Biochemist: A proline in a loop between helices marks this site on an RloB domain-containing protein from Gammaproteobacteria. The target sequence is: MSKPKRRAGRKSRRVSVTSLLIVGEGVHDRAFLNHMKGLYDDRHNGQTIKVESSDGGSPGNIIRAACKQKEAAYDRRFVLMDGDVEITEKDWSSAKKHGIEIIISNPVCLEGMLLSVLGERAGVDGSQCKAKLKPYLGGPPTNKASYEKSFPKPVLDETDKEEIVKLRALMSNSTQ

The binder is a nanobody, numbered sequentially along its chain rather than by an antibody scheme. It starts as: EVQLVESGGGLVQAGGSLRLSCVASGITVEENALAWYRQPPGNERDWVATIVRKKIVYADSVKGRFTVSRDNAKNTLYLQMNSLEPEDTATYYCWDFSSKIWGQGTLVTVSS

Co-folded model of the target and the binder:
Amino acid sequence: MSKPKRRAGRKSRRVSVTSLLIVGEGVHDRAFLNHMKGLYDDRHNGQTIKVESSDGGSPGNIIRAACKQKEAAYDRRFVLMDGDVEITEKDWSSAKKHGIEIIISNPVCLEGMLLSVLGERAGVDGSQCKAKLKPYLGGPPTNKASYEKSFPKPVLDETDKEEIVKLRALMSNSTQ
Amino acid sequence: EVQLVESGGGLVQAGGSLRLSCVASGITVEENALAWYRQPPGNERDWVATIVRKKIVYADSVKGRFTVSRDNAKNTLYLQMNSLEPEDTATYYCWDFSSKIWGQGTLVTVSS
């Protein structure tokens, strides 16, 4: 008495729902990451995306925020950090230990990286970068809609800025 | 209120040239991300080009043949189309990314 046990229906091509977590330094990072999520997240690509922000700007705080998200809840975890902060050996070791990858916004910070996407010169520090980026935003930097003015999909698709290339590949699930 | 009005479409022979205009109001062409799209007969709208400040991005199918420019004083976006082919036949639309407003479109027909 043997009845062939029916397998789960998907055999030769595995389509699994993977989960991606990206943690930004603060509310500006979260707003921009959510803008990109709105452009690149496709519910048919086999992935869900969660965007969070940390309470502070230190690398340790950002990594800790990514660790507090249950490991079993996410297949891939990334953090986005400003380029003008020092990442200690302890921070690198902690990220590696927990399988968290680090993306660094260069030059200077998120806003410096975004200025570079537009072909503009970054400020010398974070405050100058924020001031220089402000005219390119359609509203508050804490609102994802503000980034539609100067960072529409065709601009983000075309750029070879490493951080954006990585982020759009992650969010579109195209590296799988 | 944002308005975009395209003009300059018409019938042109293959190999010919045509210049489209998109007059904007309610926004400035200098400060806003604007785009040209086209819809071939019976097909979906295809992206053609985008301009944001000094940055211009083109679809591969039109690179080297089409040029985007603007006149800030007239608040007008232009599409210069050279070396036109029958495959360029479409209704051409202007689009503003911020307000999500389309123009009414202008028809371009390229005959062989």

Structural biologist: That proline is the target's P152, with K149, S150 and P154 nearby. Every structure and outcome here is computed, with no lab measurement behind it.

Biochemist: The first candidate has T50R and V52A in CDR2. The binder's T50 grazes the target's P152 and P154, and V52 rests against S150. Do these mutations strengthen the predicted hold?

Structural biologist: No, predicted binding gets weaker, and no reliable pose emerges. Arginine may crowd the prolines, or alanine may leave a gap, but the pair can't be separated.

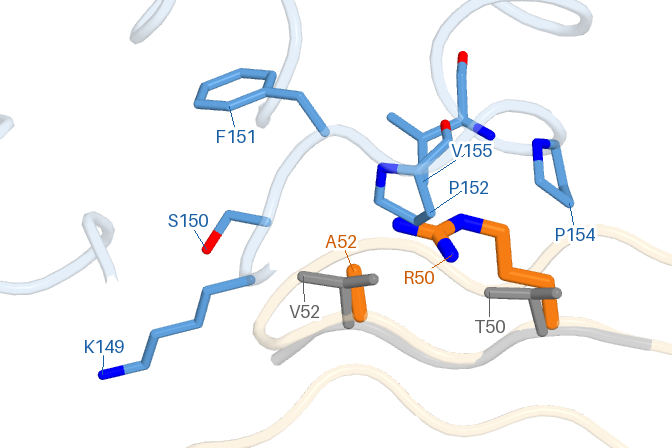
T50R and V52A overlaid on the earlier pose near target S150, P152 and P154, with old side chains gray, new ones orange and target residues blue. Each close-up shows one of several predicted models, with close polar atoms joined by dashes; the text counts only contacts that most of the models share.

Biochemist: In CDR1, A33 lies against the target's P152 and shares a backbone hydrogen bond with its K149. Does the A33M variant still hold on as well?

Structural biologist: No, it is predicted to hold on less well, with no dependable placement. Where two backbones come this close, there is probably little room for methionine.

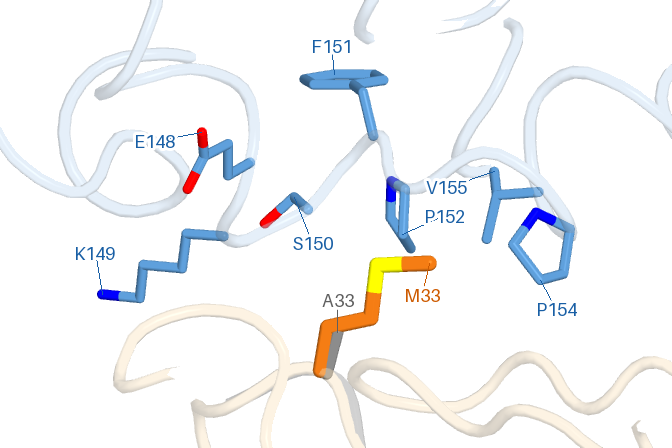
A33M overlaid on the earlier pose near target K149 and P152.

Biochemist: E31 in CDR1 only brushes the target's K149, while K55 in CDR2 forms a salt bridge with its E158. Does E31W with K55S help or hurt?

Structural biologist: It hurts in the prediction, and the pose becomes uncertain. Serine can't keep that salt bridge, though the bulky tryptophan could also be responsible.

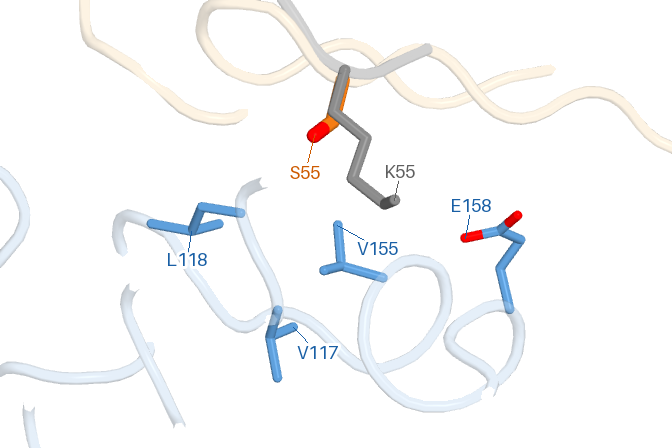
K55S overlaid on the earlier pose near target V117, L118, V155 and E158.

Biochemist: The binder's V52 meets the target's S150, and R53 leans on its Y136. Will V52S with R53T let it engage more strongly?

Structural biologist: No, less strongly, by prediction, and without a clear pose. Two smaller side chains plausibly leave too little CDR2 surface against the target. The starting design is still the best design so far.

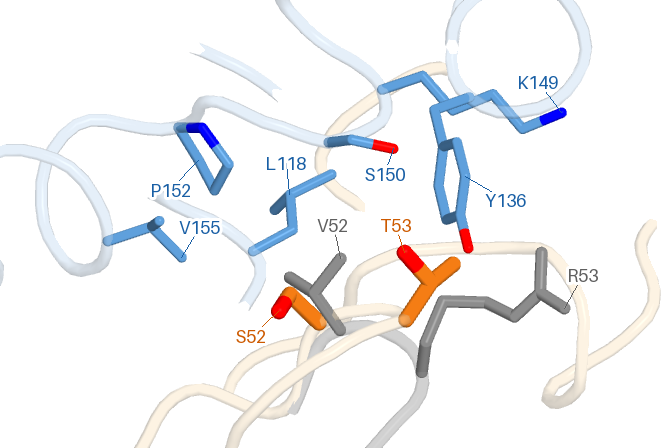
V52S and R53T overlaid on the earlier pose near target Y136, S150 and P152.

Biochemist: F97 in CDR3 covers the target's P152 and P154. Does F97R strengthen binding?

Structural biologist: No, computed binding weakens, and the binder has no convincing placement. Proline rings stack well against aromatic faces, so a flexible, charged arginine is probably a poor substitute.

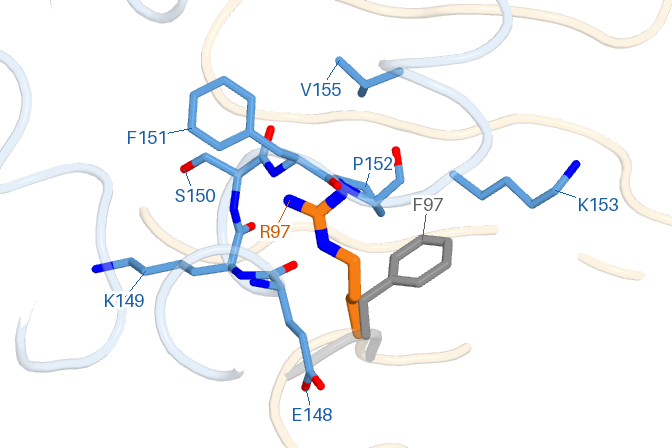
F97R overlaid on the earlier pose near target K149, P152 and V155.

Biochemist: I56 in CDR2 has no lasting contact with the target. Does the I56K variant hold on as well as before?

Structural biologist: Yes, and the prediction is even better, making this the best design so far. K56 makes no steady contact either, but the binder's S98 now meets the target's K149. Any benefit seems indirect, and the contacts don't show how it arises.

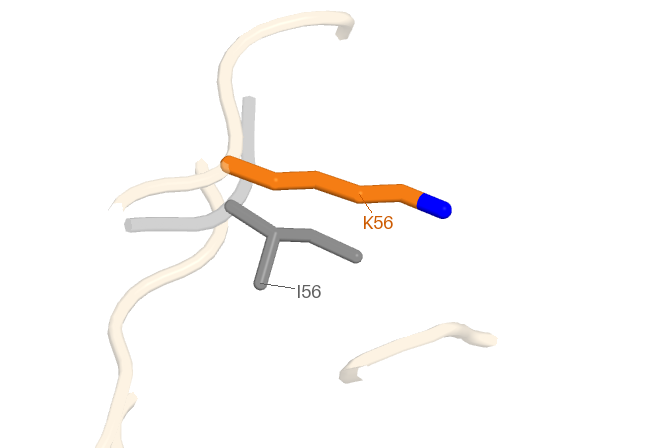
I56K, with no target residue close enough to be drawn.

Biochemist: With K56 kept, the binder's R53 both lies against the target's Y136 and hydrogen-bonds to it. S99 in CDR3 has no steady partner. Does R53F with S99N help or hurt?

Structural biologist: It helps predicted binding, and both mutations carry forward. The pose shifts, F53 nestles against the target's Y136 and K149, and the binder's S98 loses its packing with K149. N99 finds no regular partner. A phenyl ring may suit the tyrosine and the lysine's hydrocarbon stem, although neither mutation is tested alone.

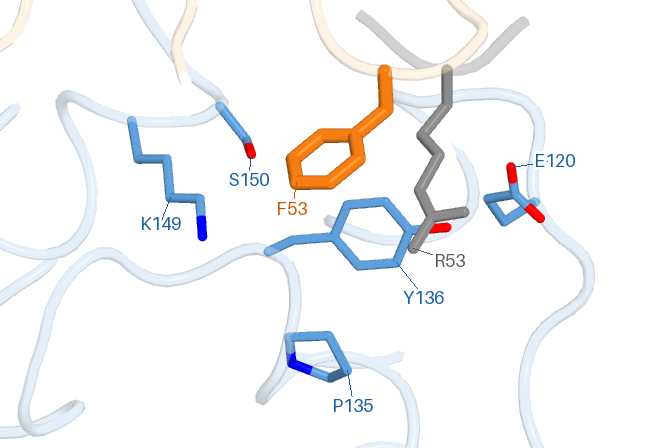
R53F near target P135, Y136, K149 and S150.

Biochemist: The binder's K55 now lies against the target's L118 and V155, and A33 keeps its contacts with K149 and P152. Will A33M with K55R give stronger engagement?

Structural biologist: No, it is predicted to be far weaker, with no trustworthy pose. A33M already hurts by itself in the starting design, so this says little about arginine at 55.

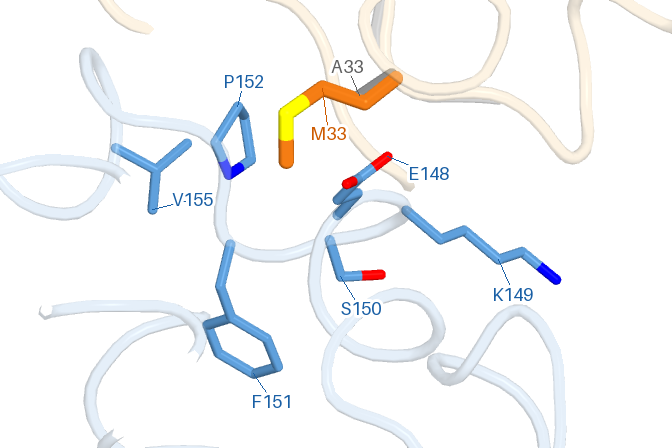
A33M overlaid on the earlier pose near target K149, S150 and P152.

Biochemist: Near K55 and its contacts with the target's L118 and V155, the binder's V57 touches the target's P154 and E158. Do K55M and V57W strengthen the hold?

Structural biologist: No, predicted binding gets much weaker, and the pose is unresolved. Tryptophan may be too large against that helix, or lysine's charge may matter on a surface that includes E158.

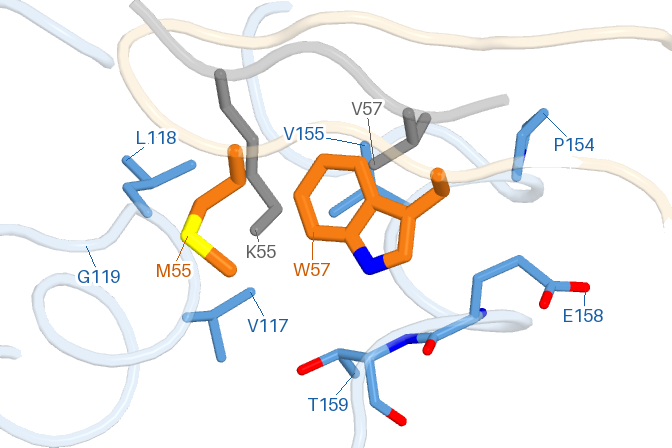
K55M and V57W near target L118, P154, V155 and E158.

Biochemist: V29 in CDR1 has no steady contact, and S98 in CDR3 just skims the target's E148 and K149. Does a candidate with V29I and S98T hold on as well?

Structural biologist: Yes, and better still in the prediction, so it becomes the best design so far. Neither new residue touches the target consistently. An added methyl group on each might steady the loops, but the contacts offer no explanation.

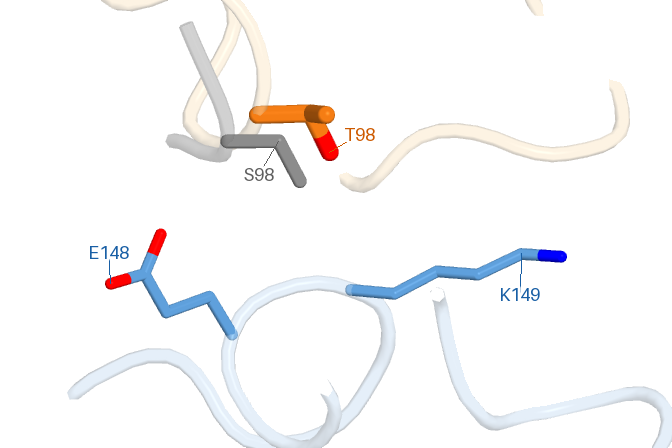
S98T near target E148 and K149.

Biochemist: The binder's E31 still brushes the target's K149, and F97 covers its P152 and P154. Does E31S with F97W help or hurt?

Structural biologist: It hurts predicted binding badly. Yet S31 still brushes K149 and W97 covers both prolines, so the contacts don't account for it. The larger ring may fit less well, or losing a negative charge near the lysine may matter.

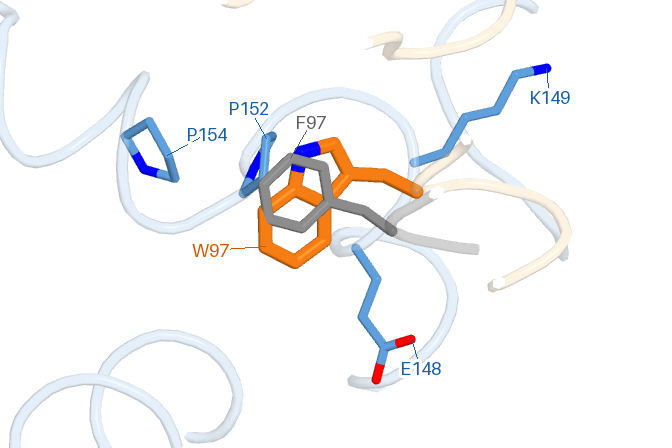
F97W near target E148, K149, P152 and P154.

Biochemist: Will V57L with F97M let the binder engage more strongly? V57 sits on the target's P154 and E158, and F97 on the two prolines.

Structural biologist: No, far less strongly, as modelled, and no firm pose appears. Both replacements are hydrophobic, which suggests that shape matters around P154, though either could cause the loss.

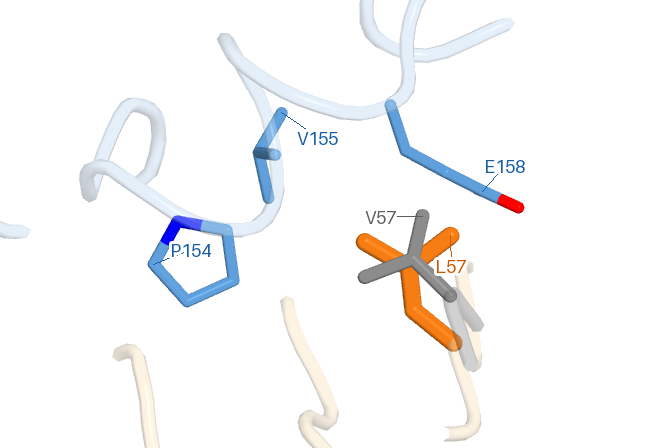
V57L near target P154, V155 and E158.

Biochemist: E30 in CDR1 has no regular partner, and Y58 in CDR2 scarcely reaches the target's E158. Do E30K and Y58F strengthen binding?

Structural biologist: Yes, they strengthen predicted binding, and both join the best design so far. K30 has no steady contact and F58 remains marginal, but the binder's K55 gains a hydrogen bond to the backbone of the target's V117. CDR2 may settle differently, though neither mutation can take the credit alone.

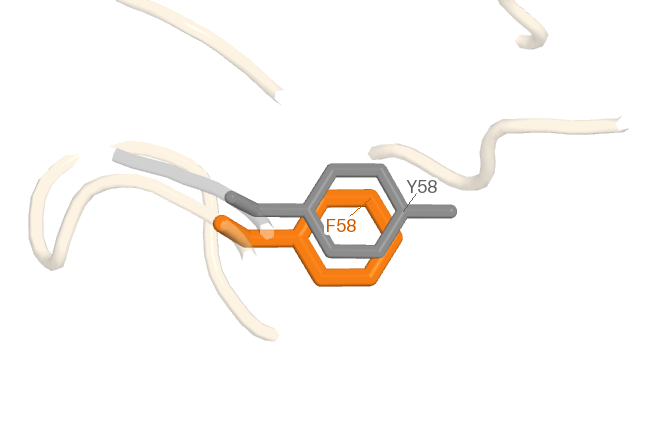
Y58F, with no target residue close enough to be drawn.

Biochemist: The binder's F53 rests on the target's Y136 and K149, while F58 grazes its E158. Does the variant with F53K and F58L hold on as well?

Structural biologist: No, it is predicted to hold on far less well, without a credible pose. Lysine at 53 gives up the ring and brings a positive charge near K149. That fits a preference for phenylalanine there, but F58L may contribute.

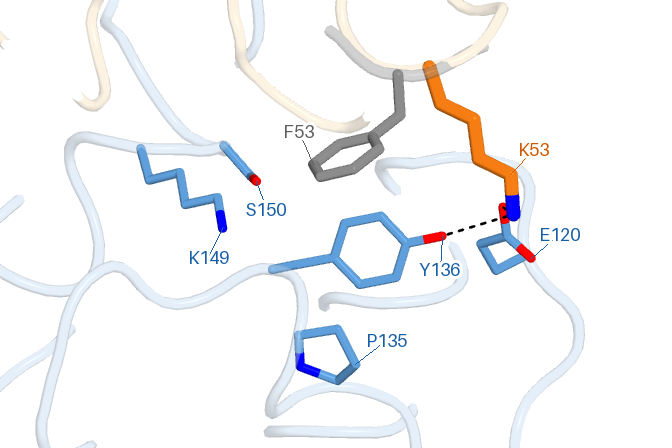
F53K near target P135, Y136, K149 and S150.

Biochemist: In this design the binder's A33 sits against the target's P152, and F58 barely reaches its E158. Does A33S with F58Y, which restores the tyrosine, help or hurt?

Structural biologist: It hurts in the prediction, so neither is kept. S33 hydrogen-bonds to the backbone of the target's K149 in place of the proline contact, Y58 stays marginal, and the binder's K55 loses its packing on the target's L118. The new bond may not repay the lost nonpolar contacts.

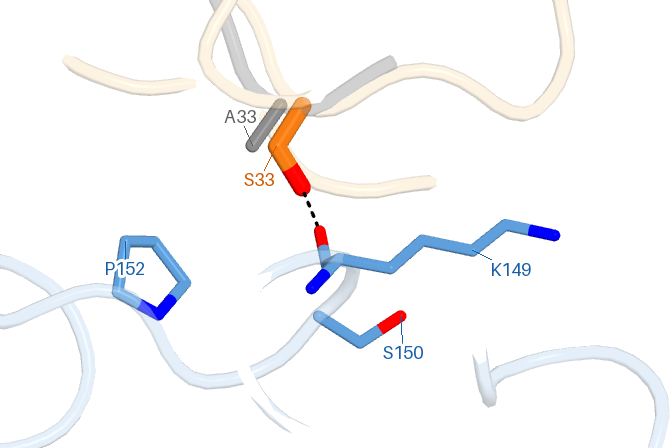
A33S near target K149, S150 and P152.

Biochemist: Which design comes out best overall?

Structural biologist: The one with V29I, E30K, R53F, I56K, Y58F, S98T and S99N. It is predicted to bind far better than the start, with a confidently modelled interface. Its sequence is: EVQLVESGGGLVQAGGSLRLSCVASGITIKENALAWYRQPPGNERDWVATIVFKKKVFADSVKGRFTVSRDNAKNTLYLQMNSLEPEDTATYYCWDFTNKIWGQGTLVTVSS

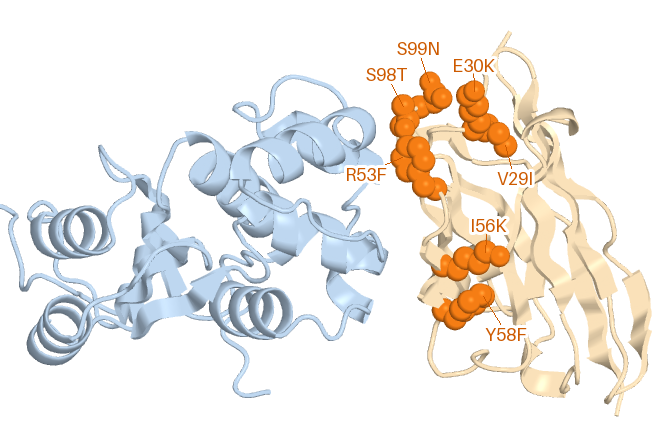
The whole final complex, with the target pale blue, the binder pale orange and side chains that differ from the start as orange spheres.

Biochemist: So what does this target want from a binder?

Structural biologist: The predictions favor closely fitted nonpolar side chains over the target's P152 and P154: a small alanine at binder position 33, valines at 52 and 57, phenylalanine at 97 and the framework's W47. They also favor F53 against the target's Y136 and K149, and K55, whose stem lies on the target's L118 while it hydrogen-bonds to the V117 backbone.

Around that core, modelled salt bridges join the binder's E31, K100 and K63 to the target's K149, E148 and E158, respectively. The binder's D60 sits near the like-charged E158, a possible liability that no candidate tests.

The predictions argue against bulk at 33, charge at 97, and reshaping the valines or replacing K55, although the evidence on the valines and K55 comes only from paired mutations. Apart from R53F, the retained mutations lie where contact is faint or absent, so the predictions favor preserving the core and varying its surroundings.